# Reading a binder interface on inducible nitric oxide synthase, one mutation at a time

The target is the flavodoxin-like domain of bovine inducible nitric oxide synthase. The binder is a small helical protein of 88 residues. Everything below, structures and outcomes alike, comes from a structural model: these are likely effects, not measured ones.

Target: ATILFATETGRSETLAQDLGALFSCAFNPKVLCMDQYQLSHLEEEQLLLVVTSTFGNGDSPGNGEKLKKSLLMLKELTNTFRYAVFGLGSSMYPQFCAFAHDIDQKLSQLGASQLAPTGEGDELSGQEEAFRSWAVQTF

Starting binder: MYKRVEKMVRKAHPNIDDKARKILIEVVYKIVKKYYKNYKKGDRRKMAKEARRAYEKNYKYFKKYLTIDMILNQAIYLAQEEHKILNS

Backbone model:
Amino acid sequence: ATILFATETGRSETLAQDLGALFSCAFNPKVLCMDQYQLSHLEEEQLLLVVTSTFGNGDSPGNGEKLKKSLLMLKELTNTFRYAVFGLGSSMYPQFCAFAHDIDQKLSQLGASQLAPTGEGDELSGQEEAFRSWAVQTF
Amino acid sequence: MYKRVEKMVRKAHPNIDDKARKILIEVVYKIVKKYYKNYKKGDRRKMAKEARRAYEKNYKYFKKYLTIDMILNQAIYLAQEEHKILNS
Repeated sequence: ATILFATETGRSETLAQDLGALFSCAFNPKVLCMDQYQLSHLEEEQLLLVVTSTFGNGDSPGNGEKLKKSLLMLKELTNTFRYAVFGLGSSMYPQFCAFAHDIDQKLSQLGASQLAPTGEGDELSGQEEAFRSWAVQTF
Repeated sequence: MYKRVEKMVRKAHPNIDDKARKILIEVVYKIVKKYYKNYKKGDRRKMAKEARRAYEKNYKYFKKYLTIDMILNQAIYLAQEEHKILNS
């Protein structure tokens, strides 16, 4: 199992580590920043969890840019791993959690099995509660 | 630029007290002014450090209303928008 995060301030990393602790009771999850992940590993992946922020007009964090580009350009995937995505952002902006949704949409298009709808942690209200609810639904 | 910063801060934090709002507007304005002319995605890490420092400096005013992410998100969004205006 792999848990990926991308963040500018550390918030997504903290949540990814909490998720790893939760899942360690049944799995051996590896928590990685997106810029540490080799995209080719998706062909060997069993469970992929993603916790990431969106900033501004739908932008990924800087340490998520490499994965964003390579994943969105990927045309085919033969492995049908299970996945879930949780986004952090602000509902004040039109592109709320856009990066998380982009990842979710692409993984679904490639044939991976979604475990839960894209989670949305709104920094304006209830972000921690949304994360806990999504994590329970995903587990 | 300053008026757009003020409008954003008031919209994002309608219940913030006057002292915290005034400080937040100045913090966001200073960050936006520094980065908007040549805004690029590589600046976000530097902007995050500035947002963190401002949050820590003003912790007693900010802690009940906002997080570092909120400061950063406002600064990034506004720097992008001001950059677009400059290049329109």

The starting design lies against several target loops, using three of its helices. On helix 1, M8 and A12 sit against target residues M92 and Y93. On helix 3, K41 and R44 form salt bridges with acidic target residues: D59 and E65 for K41, E8 and E65 for R44. Helix 4 does the most. Its D69 hydrogen-bonds to T9, M70 covers E123 and L124, and L72, N73, I76 and Y77 gather around F55 and its neighbors.

Each variant is compared with the reference, meaning the best design so far. A variant predicted to bind better becomes the new reference; otherwise the reference stays as it was.

## 1. N73R

Binder residue N73, on helix 4, rests against the target's F55 and Y93 and hydrogen-bonds to the backbone of G56. The mutation swaps this short polar side chain for a long, positively charged one. By the model's reckoning, the N73R variant is a stronger binder than the reference, and it becomes the new reference. R73 keeps F55 and Y93, adds G89, hydrogen-bonds to the backbone of T54 and forms a salt bridge with E123. That new charge pairing probably accounts for much of the gain.

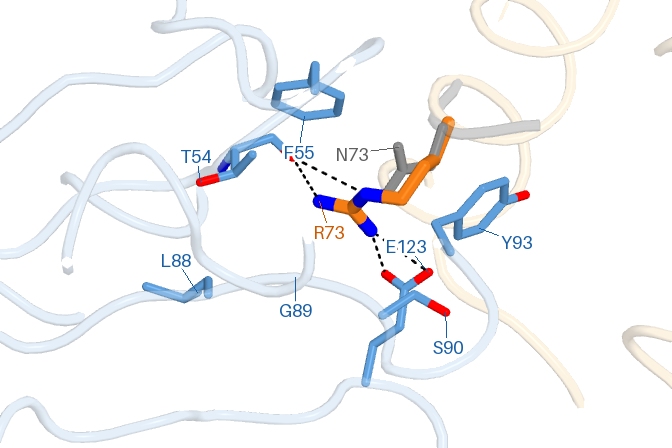
Close-up of N73R, with the old side chain in gray, the new one in orange and target residues T54, F55, L88, G89, S90, Y93 and E123 in blue. Throughout, dashed lines are the polar contacts of just the one model drawn; a bond that most other predictions lack is treated as absent in the text.

## 2. R45K and R73Y

Two mutations arrive together. R45, on helix 3, only grazes the target's E8, while R73 holds E123, F55, G89, Y93 and the T54 backbone. On the matter of R45K with R73Y, predicted binding suffers badly, and the reference stands. The model no longer places either new residue with confidence, so there are no contacts to compare. Tyrosine cannot supply arginine's positive charge opposite E123, which may matter, but the pair cannot be separated here.

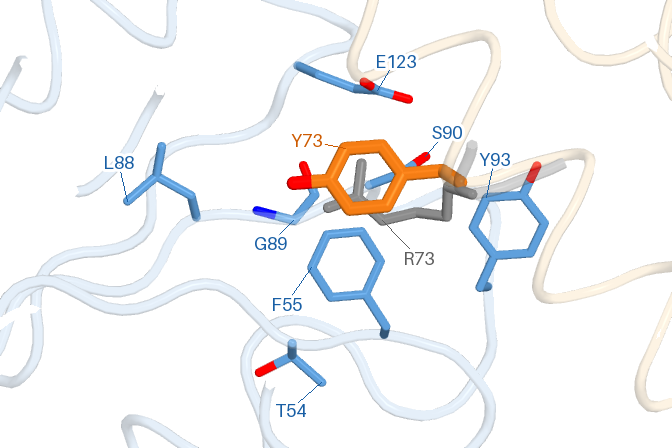
Close-up of R73Y, with target residues T54, F55, L88, G89, S90, Y93 and E123.

## 3. M8F and Q80N

M8, on helix 1, sits against the target's M92. Q80, near the end of helix 4, lightly touches G56, N57 and D59. As a variant of the reference, M8F with Q80N is expected to be an equally effective binder of the target, so neither mutation is carried forward. F8 reaches Y93 as well as M92, while N80 keeps only a light touch on N57. Both swaps preserve the general character of the side chain, greasy for greasy and amide for amide, which may be why little changes.

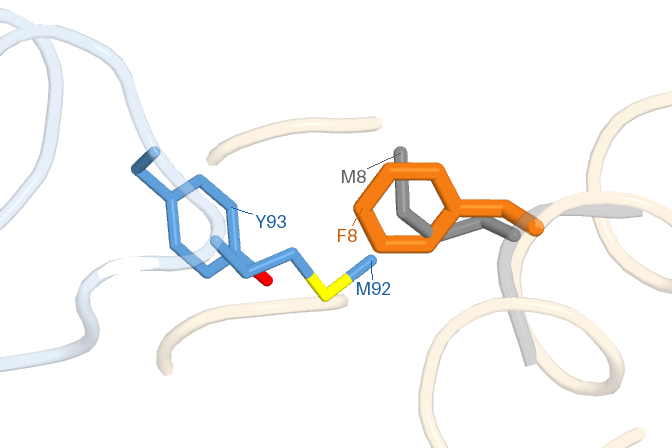
Close-up of M8F, with target residues M92 and Y93.

## 4. L72N

L72, on helix 4, nestles against the target's E8, T9 and F55. The mutation replaces a greasy side chain with a polar one. By the model's reckoning, the L72N variant is a weaker binder than the reference, which is kept. N72 still meets T9 but loses E8 and F55. Asparagine is probably a poor partner for the aromatic ring of F55.

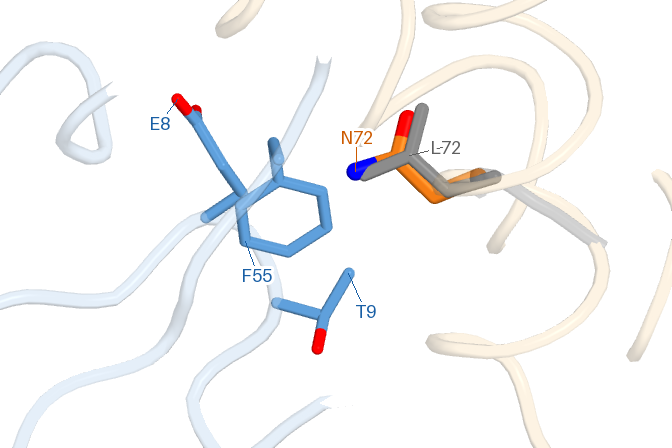
Close-up of L72N, with target residues E8, T9 and F55.

## 5. D69Y

D69, on helix 4, hydrogen-bonds to the target's T9 and rests against it, though its negative charge lies close to that of E123. The mutation brings in a large aromatic ring. On the matter of D69Y, predicted binding suffers severely, and the reference is unchanged. The model finds no dependable position for Y69. A likely reason is size: tyrosine is far bulkier than aspartate.

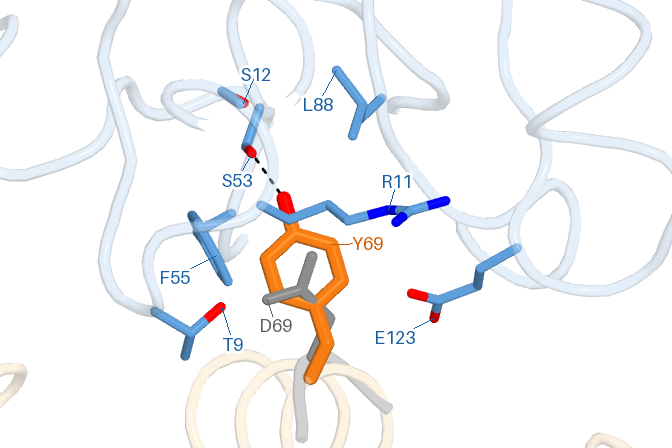
Close-up of D69Y, with target residues T9, R11, S12, S53, F55, L88 and E123.

## 6. R44H and R73N

R44, on helix 3, forms a salt bridge with the target's D59. R73 has its salt bridge to E123 and its hold on F55, G89, Y93 and the T54 backbone. This variant changes both, returning position 73 to asparagine. As a variant of the reference, R44H with R73N is predicted to be about as effective a binder of the target, and the reference stays. H44 touches E8 and D59. N73 hydrogen-bonds to E123 and to the G56 backbone, so a polar link to E123 survives without the charge. The two effects could also be offsetting each other.

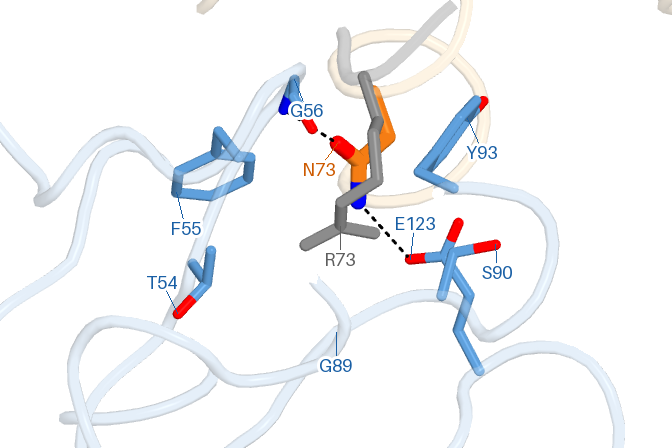
Close-up of R73N, with target residues T54, F55, G56, G89, S90, Y93 and E123.

## 7. R73L

Here position 73 changes alone. R73, with its salt bridge to E123 and hydrogen bond to the T54 backbone, gives way to a purely greasy side chain. By the model's reckoning, the R73L variant is a far weaker binder than the reference, which remains in place. L73 has no confident position at the interface. Leucine can make neither the salt bridge nor the hydrogen bond, and that is the probable cost.

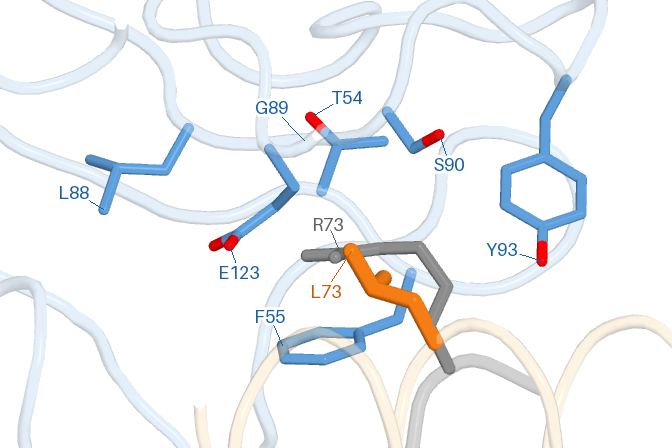
Close-up of R73L, with target residues T54, F55, L88, G89, S90, Y93 and E123.

## 8. D69A and Q74N

D69 has its hydrogen bond to the target's T9; Q74, also on helix 4, merely brushes Y93. On the matter of D69A with Q74N, predicted binding suffers heavily, and neither mutation is kept. The model is unsure where both new residues sit. Alanine's side chain cannot hydrogen-bond to T9, a plausible cause, though Q74N may contribute.

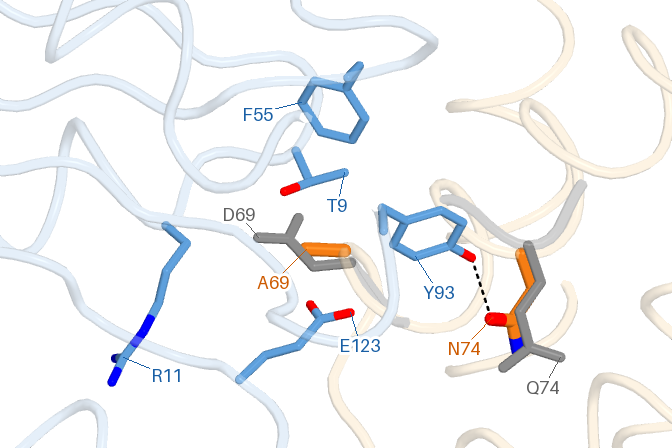
Close-up of D69A and Q74N, with target residues T9, R11, F55, Y93 and E123.

## 9. A12V and Q74M

A12, on helix 1, sits against the target's M92, and Q74 brushes Y93. Both become larger or greasier. As a variant of the reference, A12V with Q74M is predicted to be a stronger binder of the target, and both mutations enter the new reference. V12 now reaches Y93 as well as M92, and the backbone of M74 hydrogen-bonds to Y93. Extra greasy surface near M92 and Y93 probably helps, but the pair shares the credit.

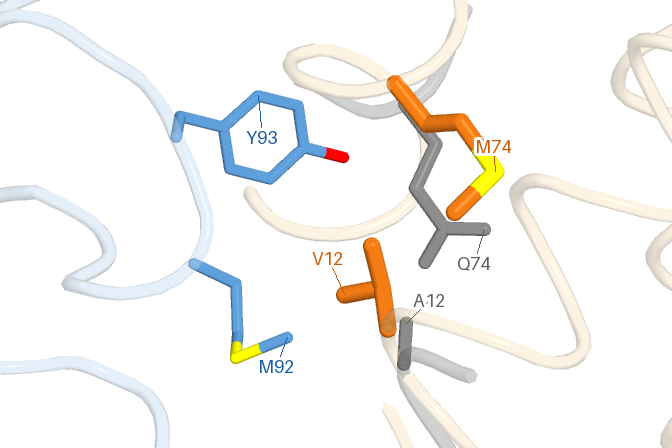
Close-up of A12V and Q74M, with target residues M92 and Y93.

## 10. R44H

R44 rests on the target's E8 and D59, with a salt bridge to D59 and a hydrogen bond to the S60 backbone. By the model's reckoning, the R44H variant is a stronger binder than the reference and replaces it. Yet H44 only skims E8 and D59, so its own contacts do not explain the gain. The neighboring R45 does pick up a salt bridge with E8, which may offset part of the loss.

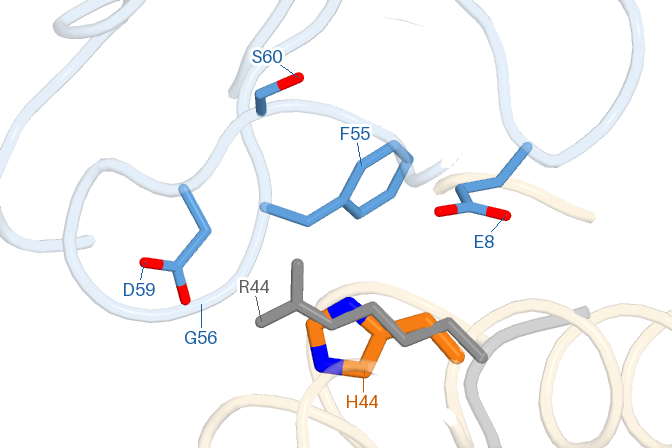
Close-up of R44H, with target residues E8, F55, G56, D59 and S60.

## 11. Y77L

Y77, on helix 4, lies against the target's Y93 and P94. The mutation keeps a greasy side chain but removes the aromatic ring. On the matter of Y77L, predicted binding suffers, and the reference keeps its tyrosine. L77 touches the same two residues, so the contacts alone do not explain the drop. Losing the broad ring beside Y93 and P94 is a reasonable guess.

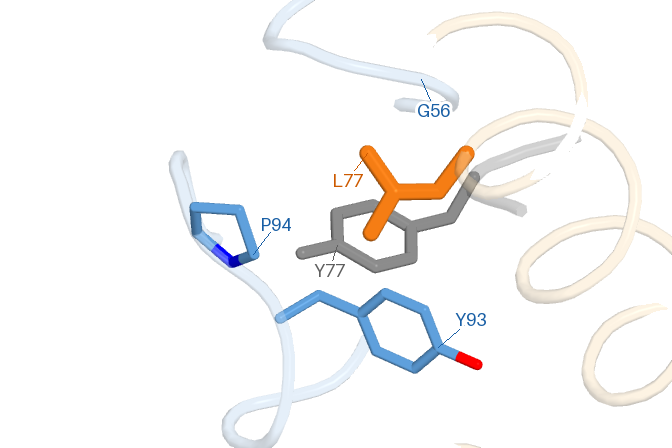
Close-up of Y77L, with target residues G56, Y93 and P94.

## 12. L72F and I76K

L72 covers the target's E8 and F55, and I76, one turn along helix 4, also rests on F55. As a variant of the reference, L72F with I76K is predicted to be a much weaker binder of the target, and it is set aside. F72 keeps both of leucine's contacts, and K76 even gains a salt bridge with D59. Elsewhere, K41 loses D59 and R45 loses its salt bridge with E8. Putting a charge against greasy F55 may be costly, but neither mutation can be singled out.

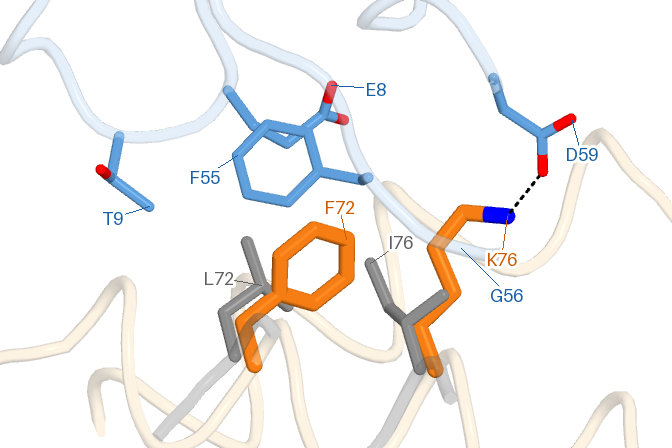
Close-up of L72F and I76K, with target residues E8, T9, F55, G56 and D59.

## 13. R45N and R73V

R45 now has a salt bridge with the target's E8 and a hydrogen bond to the T7 backbone. R73 has its salt bridge with E123. This variant removes both positive charges. By the model's reckoning, the R45N and R73V variant is a far weaker binder than the reference, which stands. Neither new residue is placed with confidence. Losing charge opposite E8 and E123 fits the result, without showing how much each position matters.

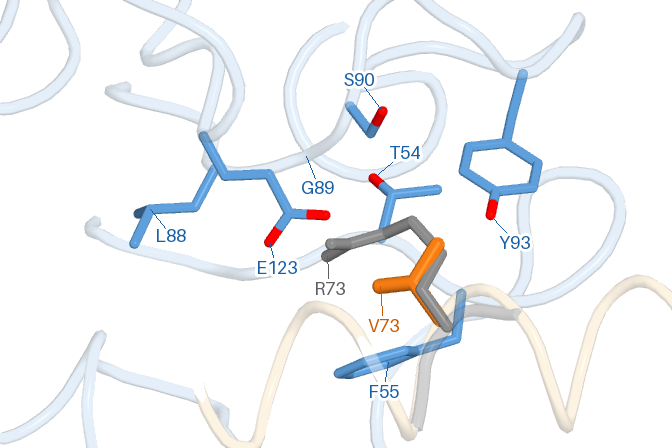
Close-up of R73V, with target residues T54, F55, L88, G89, S90, Y93 and E123.

## 14. D69K

D69 hydrogen-bonds to the target's T9 but sits near the like charge of E123. The mutation reverses its charge. On the matter of D69K, predicted binding suffers greatly, and the reference is retained. K69 rests on T9, R11 and F55, but the hydrogen bond to T9 is gone. Lysine also brings a positive charge up to R11, which is positive too, a likely penalty.

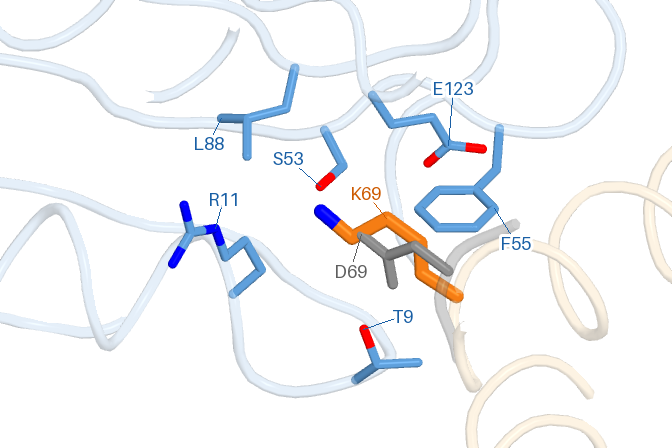
Close-up of D69K, with target residues T9, R11, S53, F55, L88 and E123.

## 15. M74Y

M74 has only a light touch on the target's Y93. The mutation exchanges a flexible side chain for a bulky ring. As a variant of the reference, M74Y is predicted to be a far weaker binder of the target, so methionine stays. Y74 grazes M92 and Y93, while V12 loses Y93 and Y77 loses P94. The larger ring may be crowding its surroundings.

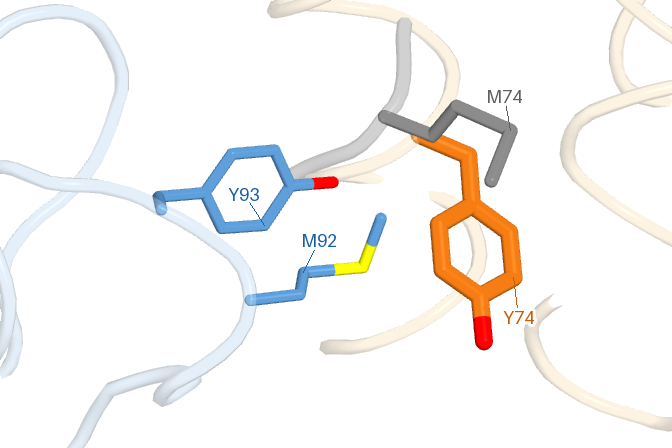
Close-up of M74Y, with target residues M92 and Y93.

## 16. M70R

M70, on helix 4, rests against the target's E123. The mutation puts a positive charge near that acidic residue. By the model's reckoning, the M70R variant is a far weaker binder than the reference, which is kept. R70 still lies on E123 and hydrogen-bonds to its backbone, so the local contacts do not explain the fall. Farther away, V12 loses M92 and Y93, and Y77 loses P94.

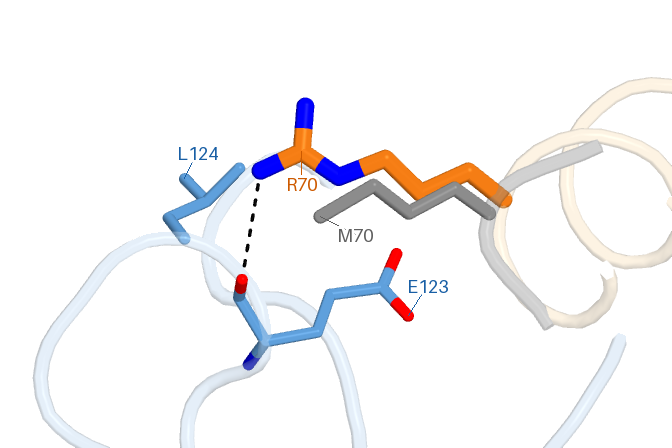
Close-up of M70R, with target residues E123 and L124.

## 17. Y39G

Y39 lies in a loop and barely meets the target's D59. The mutation removes its side chain altogether. On the matter of Y39G, predicted binding is essentially unaffected, and the reference stays. G39 makes no lasting contact with the target. The tyrosine was probably contributing little.

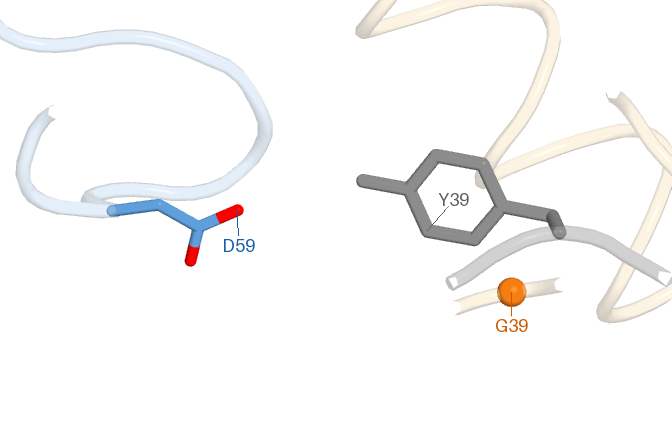
Close-up of Y39G, with target residue D59.

## 18. D69N

D69 again gives up its charge, this time to a side chain of nearly the same size that can still hydrogen-bond. As a variant of the reference, D69N is predicted to be an equally effective binder of the target, and it is not carried forward. N69 keeps both the hydrogen bond and the close contact with T9. This suggests that the hydrogen bond matters more here than the negative charge.

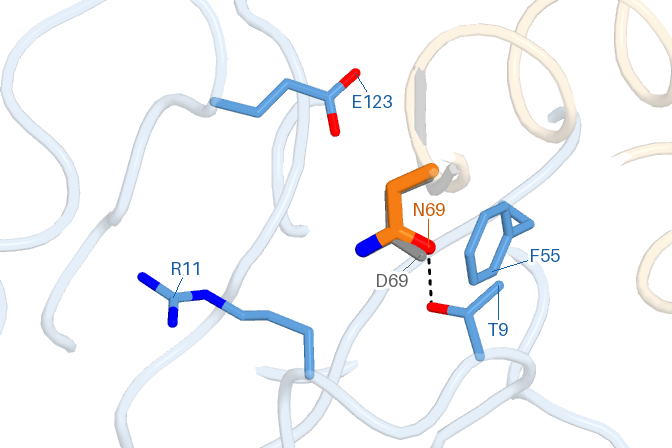
Close-up of D69N, with target residues T9, R11, F55 and E123.

## The design that remains

The best design overall is the reference set by R44H. It carries four mutations from the start, A12V, R44H, N73R and Q74M, and is predicted to bind far better than the starting design.

Final binder: MYKRVEKMVRKVHPNIDDKARKILIEVVYKIVKKYYKNYKKGDHRKMAKEARRAYEKNYKYFKKYLTIDMILRMAIYLAQEEHKILNS

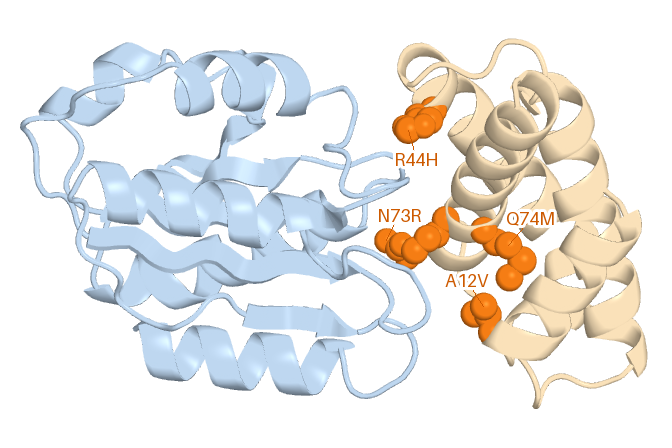
The whole final complex, with the target in pale blue, the binder in pale orange and the side chains that differ from the start as orange spheres.

## What this target wants from a binder

The predictions favor a helix 4 that mixes specific polar contacts with greasy ones. Position 73 wants a long, positive side chain that can reach E123. Asparagine is a possible fallback, while leucine fails alone and tyrosine and valine fail in company. Position 69 wants a compact side chain that hydrogen-bonds to T9: aspartate and asparagine serve equally, while tyrosine and lysine are costly, and alanine looks poor too, though it was tested alongside another change.

Around F55, position 72 favors a greasy residue over asparagine, and a charge at 76 is suspect but unproven. Position 70 favors methionine over arginine, despite the acidic E123 nearby. Position 77 favors an aromatic ring. Near M92 and Y93, valine at 12 and methionine at 74 help as a pair, but tyrosine at 74 is too much.

On helix 3, histidine is favored over arginine at 44, for reasons the contacts leave open. Arginine at 45 is worth keeping as a precaution, since it was only ever changed along with 73. Position 39 looks free to vary, and 8 and 80 tolerate modest changes, at least together. The broader lesson is to avoid judging a mutation by charge or contacts alone: several variants here gain a plausible new contact and are still predicted to bind worse.